# A helical minibinder for molybdopterin converting factor subunit 2

The most distinctive residue of this site was a phenylalanine near the target's C terminus, a loop side chain around which both binder helices gathered. The target was subunit 2 of the molybdopterin (MPT) converting factor from Thermoplasmatales, and its partner was a 68-residue minibinder. All structures and outcomes described here were computed rather than measured.

Target sequence: MIEFTNDKINKDKIIDSLRSGMAGAIVTFSGTVRSFDETSDNIRALYYEAYIDMAESIIRGIIDDAKSRYNIIDASVSQRLGIIPVGDESIYIAVSAPHRNDAFDACRFIIDRIKTEPPIWKKEIYNDSELWKSDFK

Starting binder: HLTLEEKADRKLNVYSAVYKKHVAEAKAAGDEKALARHQTIFARLKERMGELLAVEGGHDFDLEFFAQ

Co-folded model of the target and the binder:
């Protein structure tokens, strides 16, 4: 499942959807909003936007590549869009596999590619100002 | 080590390949509404990338932009 949502990510629903008698492991990644980065220490929130159709197609390709490389059962990606306060999840990834090494490796593979490939952009929000952050890597 | 423009070209190549696939699927389905939507989205994507490159000025780590 690939989801773009303006609501809080429902992690329990995502994990429940991946339960299977064939799964020996579920590995998850939560991307959470920090109050600081390399250039600022007063971040109040992030704002995310995406060209959803293009981003979904690219993320589908990333998941398909992960399935071709690792023995996984399923993968789920949920990206929150809009304003996301510090402490909340901006992205959630869950991978189920028969064995834990494949689940870990695929989860890492998926998040690393999502950070650079799809047209998803973020803006840092401060009390009285805001700043778009580079997505060129 | 890639330049800013080379990094942008790599992304645009990936986006163009996805766009061509979407266009081909819309045409095969006879879905004129989807075709127009994909054309509009891709034109906006290229415009957005051009705006980001102009602001970057060759700096990979320090950018300022506004939402469209």
């Amino acid at each position: 499942m690939i989801e773009f949502t303006n609501d809080k990510i429902n992690k329990d629903k995502i994990i429940d959807s991946l339960r299977s008698g064939m799964a020996g492991a579920i590995v998850t990644f939560s991307g959470t909003v920090r109050s600081f980065d390399e250039t600022s220490d007063n971040i109040r929130a992030l704002y995310y936007e995406a060209y959803i159709d293009m981003a979904e197609s690219i993320i589908r390709g990333i998941i398909d590549d992960a399935k071709s490389r690792y023995n996984i059962i399923d993968a789920s990606v949920s990206q929150r869009l809009g304003i996301i306060p510090v402490g909340d999840e901006s992205i959630y990834i869950a991978v189920s596999a028969p064995h834990r090494n494949d689940a870990f490796d695929a989860c890492r593979f998926i998040i690393d590619r999502i950070k650079t490939e799809p047209p998803i952009w973020k803006k840092e929000i401060y009390n009285d100002s805001e700043l778009w952050k580079s997505d060129f890597k | 080590h890639l330049t800013l423009e080379e990094k942008a070209d790599r992304k645009l190549n990936v986006y163009s390949a996805v766009y061509k696939k979407h266009v081909a699927e819309a045409k095969a389905a006879g879905d004129e509404k989807a075709l127009a939507r994909h054309q509009t989205i891709f034109a906006r994507l290229k415009e957005r990338m051009g705006e980001l490159l102009a602001v970057e000025g060759g700096h990979d780590f320090d950018l300022e932009f506004f939402a469209q």

In the starting model, binder helix 1 ran from that phenylalanine, target Phe136, past the target loop carrying Pro118 and Pro119, to the target helix bearing Asp53, Met54, Ser57 and Ile58. Helix 2 returned over target Tyr51, Glu49 and Trp121. A script chose the mutations, and each variant was built on and compared with the incumbent, the best design so far.

## The middle of helix 1

The first variant combined Tyr15Lys and Leu63Val. Binder Tyr15 lay against target Met54, Ile58, Pro118 and Pro119 and hydrogen-bonded to the Glu117 backbone, while Leu63, in a binder loop, had no lasting contact. Predicted recognition of the target was poorer than in the incumbent, and the complex could not be modelled reliably. A charge on that largely nonpolar patch was the likelier cause, although the mutations were not separated.

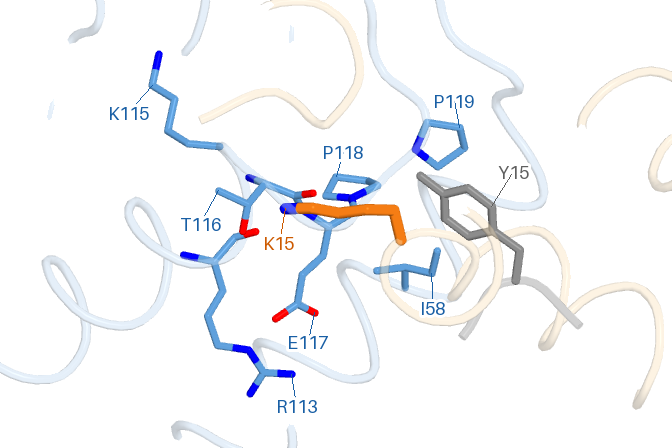
Tyr15Lys overlaid on the incumbent's pose near target Ile58, Glu117, Pro118 and Pro119, with the old side chain gray, the new one orange and target residues blue. Each close-up shows one of several predicted models, with close polar atoms joined by dashes; only those that persist from model to model count as bonds in the text.

Lys11His replaced a binder lysine that hydrogen-bonded to the backbone of target Thr116, formed a salt bridge with Asp135 and leaned on Asp135 and Phe136. The change seemed to hurt predicted binding. No dependable pose emerged, but histidine, shorter and mostly neutral, probably could not bridge those partners.

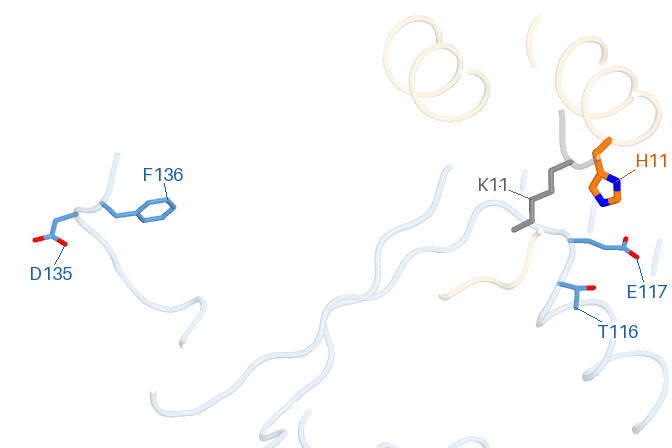
Lys11His beside target Thr116, Glu117, Asp135 and Phe136.

Lys11Glu reversed the charge of the same link between target Thr116 and Asp135. Benchmarked against the incumbent, it ranked lower for predicted binding. Its placement was uncertain, though a carboxylate would be expected to repel Asp135 and could not donate the hydrogen bond.

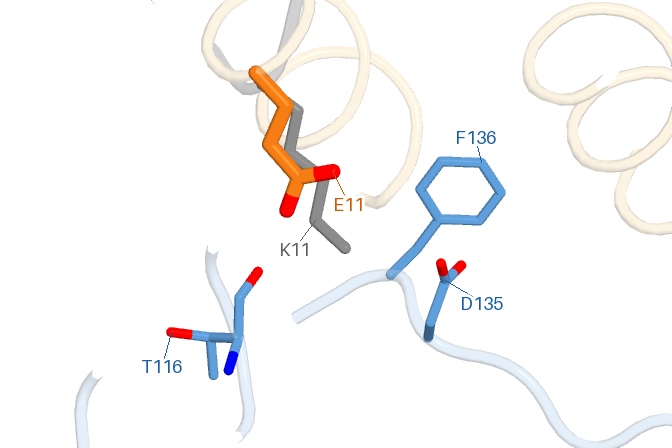
Lys11Glu superimposed on the incumbent's pose, with target Thr116, Asp135 and Phe136.

## The arginines of helix 2

Arg44Gln and Arg48Trp came together. Binder Arg44 rested on target Tyr51, while Arg48 paired with target Glu49 and lay against Trp121. The interface was predicted to become weaker, and no convincing arrangement was found. Losing the salt bridge may have mattered, but either mutation could have been responsible.

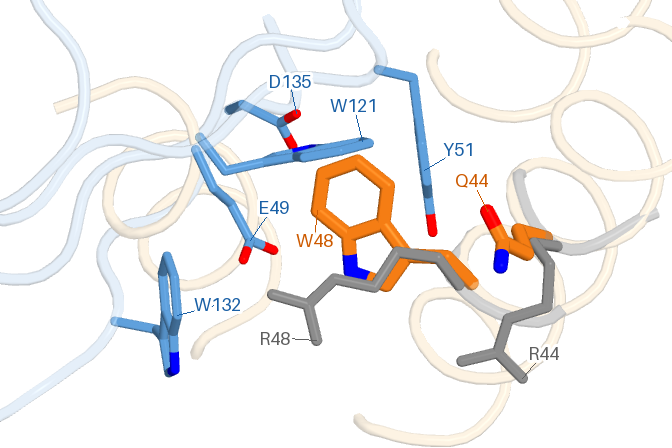
Arg44Gln and Arg48Trp placed on the incumbent's pose, among target Glu49, Tyr51, Trp121 and Trp132.

Arg44Val changed only the arginine on target Tyr51. Computed recognition was poorer than the incumbent's, again without a trustworthy pose. Valine's short reach, lack of charge and modest helix propensity were all possible reasons.

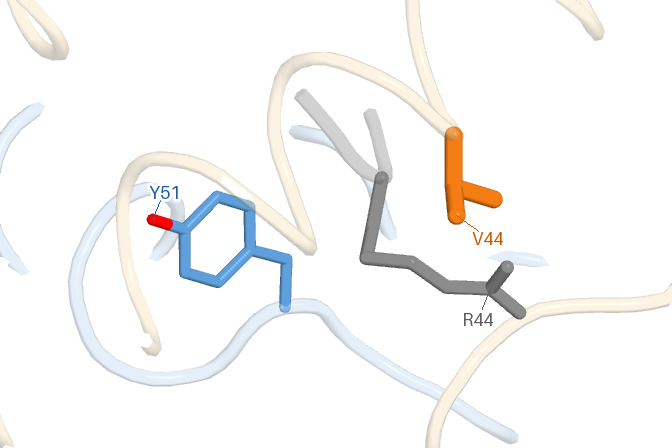
Arg44Val next to target Tyr51.

## Along the face of helix 1

Tyr15Leu put an aliphatic side chain where the binder's ring had covered target Met54, Ile58 and the prolines. In the prediction, this appeared to hurt. The binding geometry was unresolved, but I inferred that hydrophobicity alone could not replace tyrosine's ring and hydroxyl.

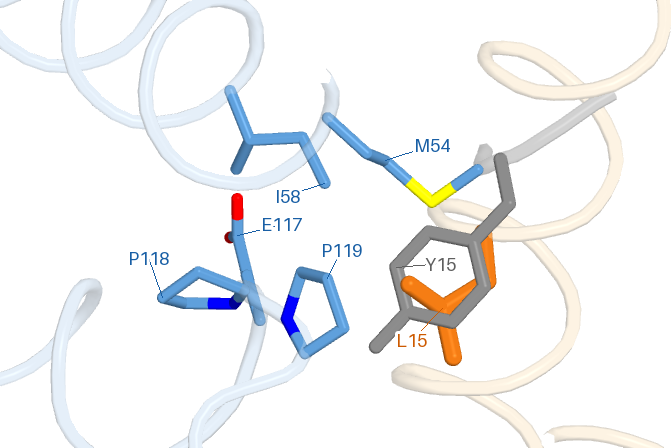
Tyr15Leu with target Met54, Ile58, Glu117, Pro118 and Pro119.

Leu4Phe and His22Arg altered opposite ends of the helix, where binder Leu4 touched target Phe136 and His22 hydrogen-bonded to target Ser57. The variant ranked below the incumbent for predicted binding and could not be placed with confidence. Either larger side chain might have fitted poorly.

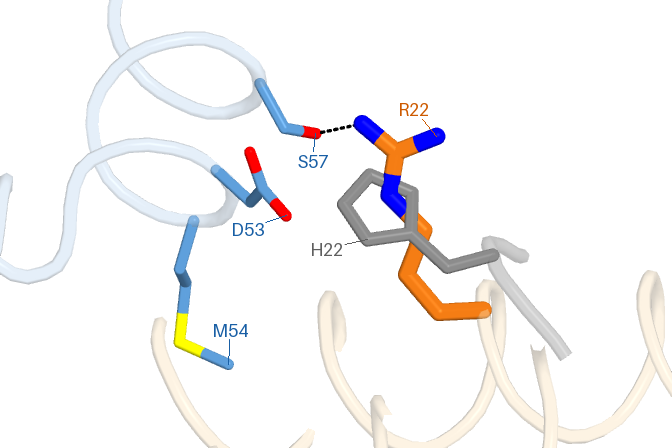
His22Arg near target Asp53, Met54 and Ser57.

Tyr19Arg was paired with Phe65Met. Binder Tyr19 only grazed target Met54, and the binder's loop residue Phe65 had no regular partner. The predicted interface became neither stronger nor weaker, so the incumbent stayed. Arg19 still grazed Met54, and Met65 remained unengaged. Elsewhere, binder Lys7 traded packing on target Lys137 for a hydrogen bond to the Phe136 backbone, and binder His22 and His38 met target Asp53, apparently to no net effect.

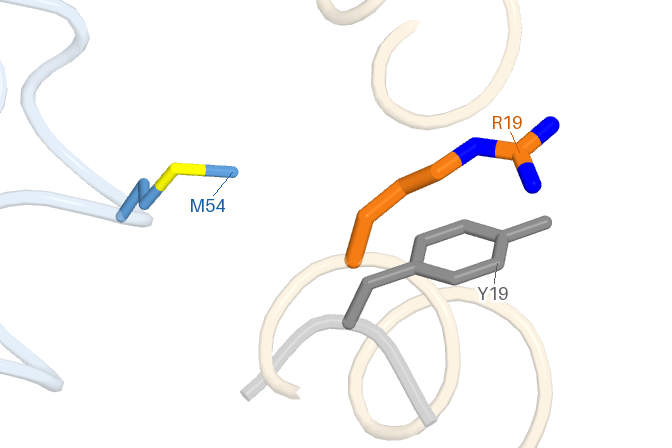
Tyr19Arg beside target Met54.

Lys11Ile, also accompanied by Phe65Met, replaced the lysine contacting target Thr116, Asp135 and Phe136. Modelled recognition was poorer than in the incumbent, with no well-defined complex. Since Phe65Met had been tolerated in the preceding pair, suspicion fell on position 11, where each replacement had removed a long, positively charged side chain.

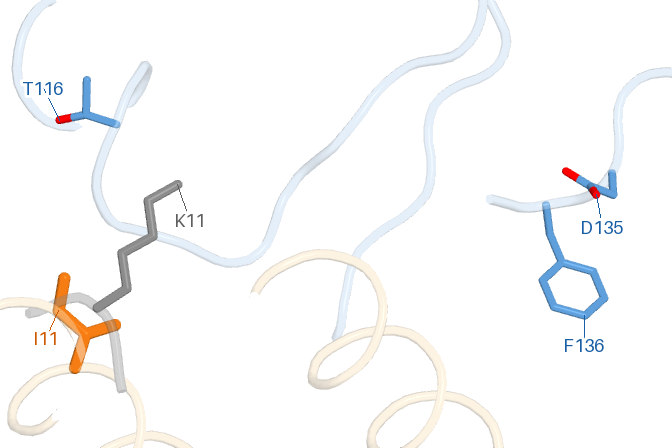
Lys11Ile with target Thr116, Asp135 and Phe136.

Tyr19Ala trimmed the binder side chain that skimmed target Met54. The change seemed to hurt predicted binding and left the pose in doubt. So marginal a contact did not explain this; perhaps a large residue here, tyrosine or arginine, supported the binder's own structure.

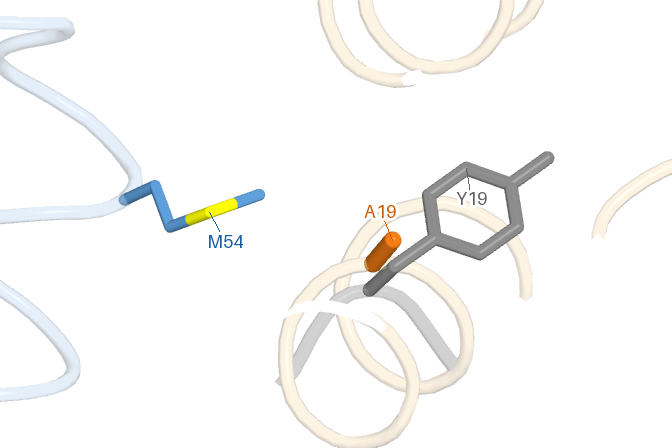
Tyr19Ala next to target Met54.

## Around target Tyr51 and Asp53

Ile41Ser changed a helix 2 residue that only brushed target Tyr51 and Asp53. Against the incumbent, it ranked far higher for predicted binding and was carried forward. Ser41 itself hardly touched Tyr51, but binder His22 and His38 now packed against Asp53, with His38 also hydrogen-bonding to it. Binder Val14 left target Ile58, and binder Arg44 left Tyr51. Removing a branched side chain may have let this end of the binder settle more comfortably.

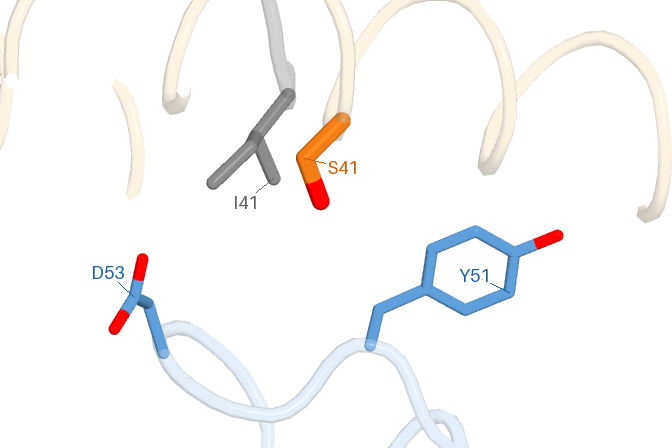
Ile41Ser with target Tyr51 and Asp53.

On that background came Leu4Val and His22Phe. Binder Leu4 contacted target Phe136, while His22 lay against target Asp53 and hydrogen-bonded to Ser57. The interface was predicted to become stronger, and this variant became the incumbent. Val4 kept the Phe136 contact, and Phe22 spread across target Tyr51, Asp53 and Met54. Binder His38 moved its hydrogen bond from Asp53 to Tyr51, which binder Ser41 and Phe42 also packed against. In this model Phe42 lost target Met54, and binder Leu45 lost target Pro119. Closer aromatic packing around Tyr51 was a plausible explanation, but neither mutation was tested alone.

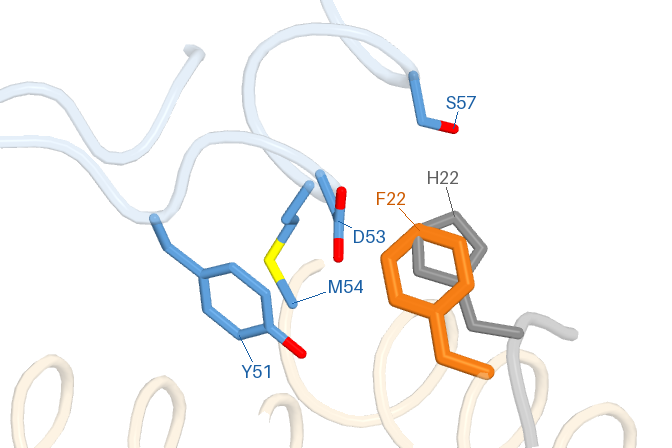
His22Phe among target Tyr51, Asp53, Met54 and Ser57.

## The loop beyond helix 2

Gly58Val added a side chain at a binder loop position with no persistent target contact. Predicted recognition improved over the incumbent, and the mutation was kept. Val58 found no steady partner either, and binder Leu52 lost a contact with target Lys133, so the contacts offered no explanation. A less flexible loop was one possibility.

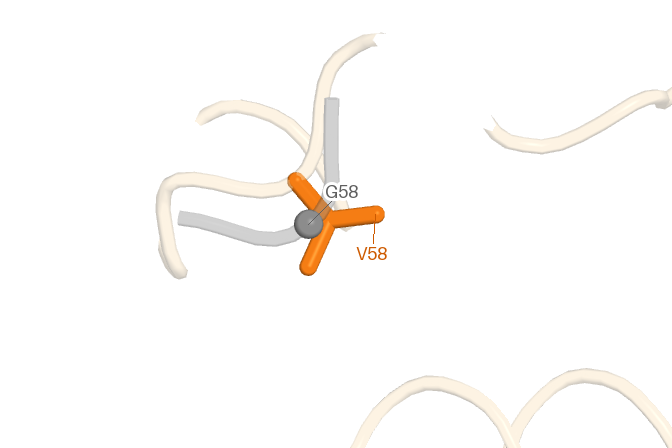
Gly58Val, with no target residue near enough to be drawn.

## The proline patch and target Glu49

Tyr15Ile was combined with Arg48Lys. In the incumbent, binder Tyr15 covered its nonpolar patch and hydrogen-bonded to the backbones of target Glu117 and Pro118, while binder Arg48 paired with target Glu49 and lay against Trp121 and Trp132. The combination seemed to hurt predicted binding severely. Lys48 kept the arginine's partners, whereas Ile15 retained only Met54 and Pro119. Binder Lys11 and Val14 picked up contacts nearby, but binder Phe22 and His38 let go of target Tyr51, and His38 of Asp53. This pointed to the missing tyrosine without isolating it.

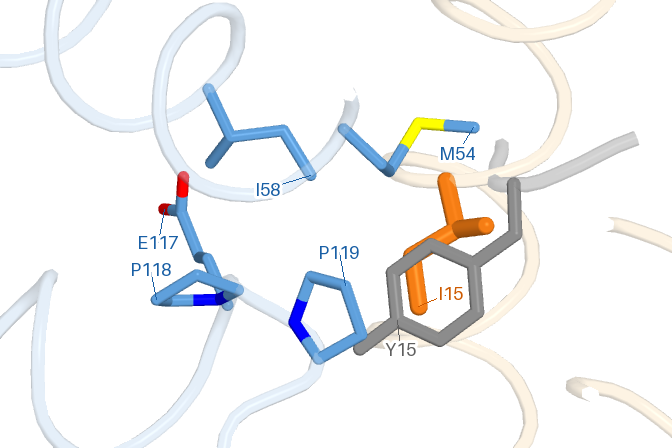
Tyr15Ile with target Met54, Ile58, Glu117, Pro118 and Pro119.

Tyr15Met and Arg48Tyr replaced the same tyrosine on the proline patch and the same arginine at target Glu49. This variant ranked lower than the incumbent for computed binding. Met15 reached target Met54 and Pro119 but made no backbone hydrogen bonds. Tyr48 gave up the salt bridge, packed against target Trp121, Trp132 and Asp135, and hydrogen-bonded to the Lys133 and Asp135 backbones. Among other shifts, binder Leu45 left target Tyr51 and Met54, and binder Val4 left target Phe136. The new contacts apparently did not repay the losses.

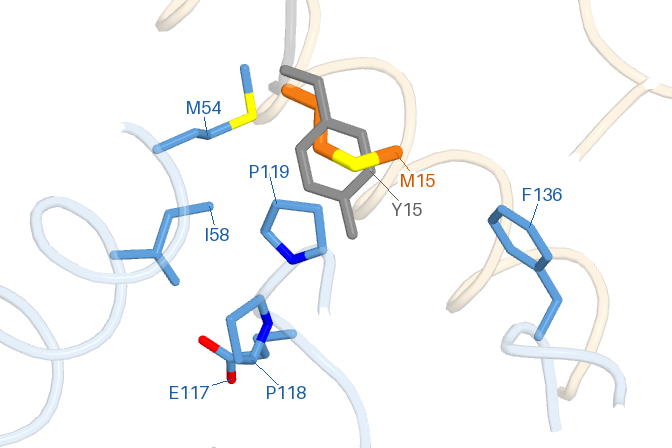
Tyr15Met near target Met54, Ile58, Pro118, Pro119 and Phe136.

Arg44Lys altered a binder arginine that by now formed a salt bridge with target Glu49. The modelled interface was about as strong as before, and the incumbent was retained. Lys44 scarcely reached Glu49, suggesting that this bridge was dispensable, at least while a long, positive side chain remained.

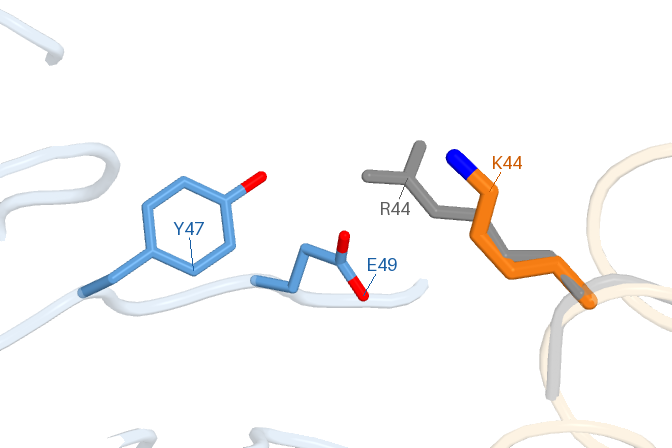
Arg44Lys beside target Tyr47 and Glu49.

## The interface as a whole

The best design carried Leu4Val, His22Phe, Ile41Ser and Gly58Val. It ranked far above the start for predicted binding, and its interface was modelled with confidence.

Final binder: HLTVEEKADRKLNVYSAVYKKFVAEAKAAGDEKALARHQTSFARLKERMGELLAVEGVHDFDLEFFAQ

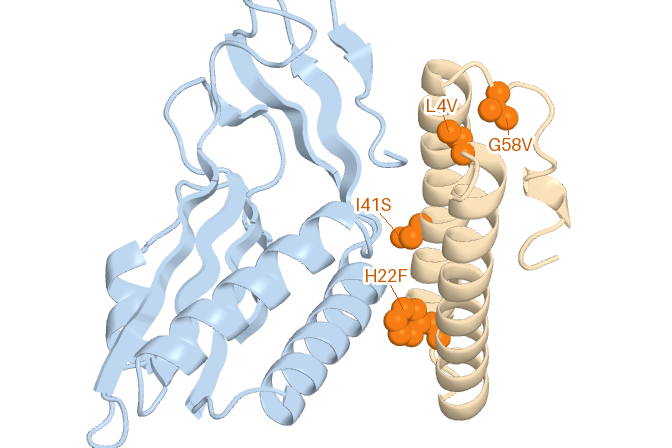
The final complex, with the target pale blue, the binder pale orange and the side chains that differ from the start as orange spheres.

On binder helix 1, the predictions favored lysine at 11, linking target Thr116 and Asp135, and tyrosine at 15, covering target Met54, Ile58 and the prolines while hydrogen-bonding to the loop backbone. Every variant that replaced either ranked lower, including those with hydrophobic substitutes. Around target Tyr51 they favored a small serine at binder position 41 and phenylalanine at 22, the latter tested only alongside valine at 4. Valine at 58 was also preferred, for reasons the contacts left open.

Target Phe136 stayed enclosed by binder Val4, Ala8, Met49 and Leu53 and the side chains of Lys7 and Lys11, although most of that cradle was never varied. Facing target Glu49 and the tryptophans, the results were consistent with long, positive side chains at binder positions 44 and 48, though 48 was never changed alone. Besides replacing Lys11 or Tyr15, the predictions argued most directly against shortening position 19 to alanine or position 44 to valine.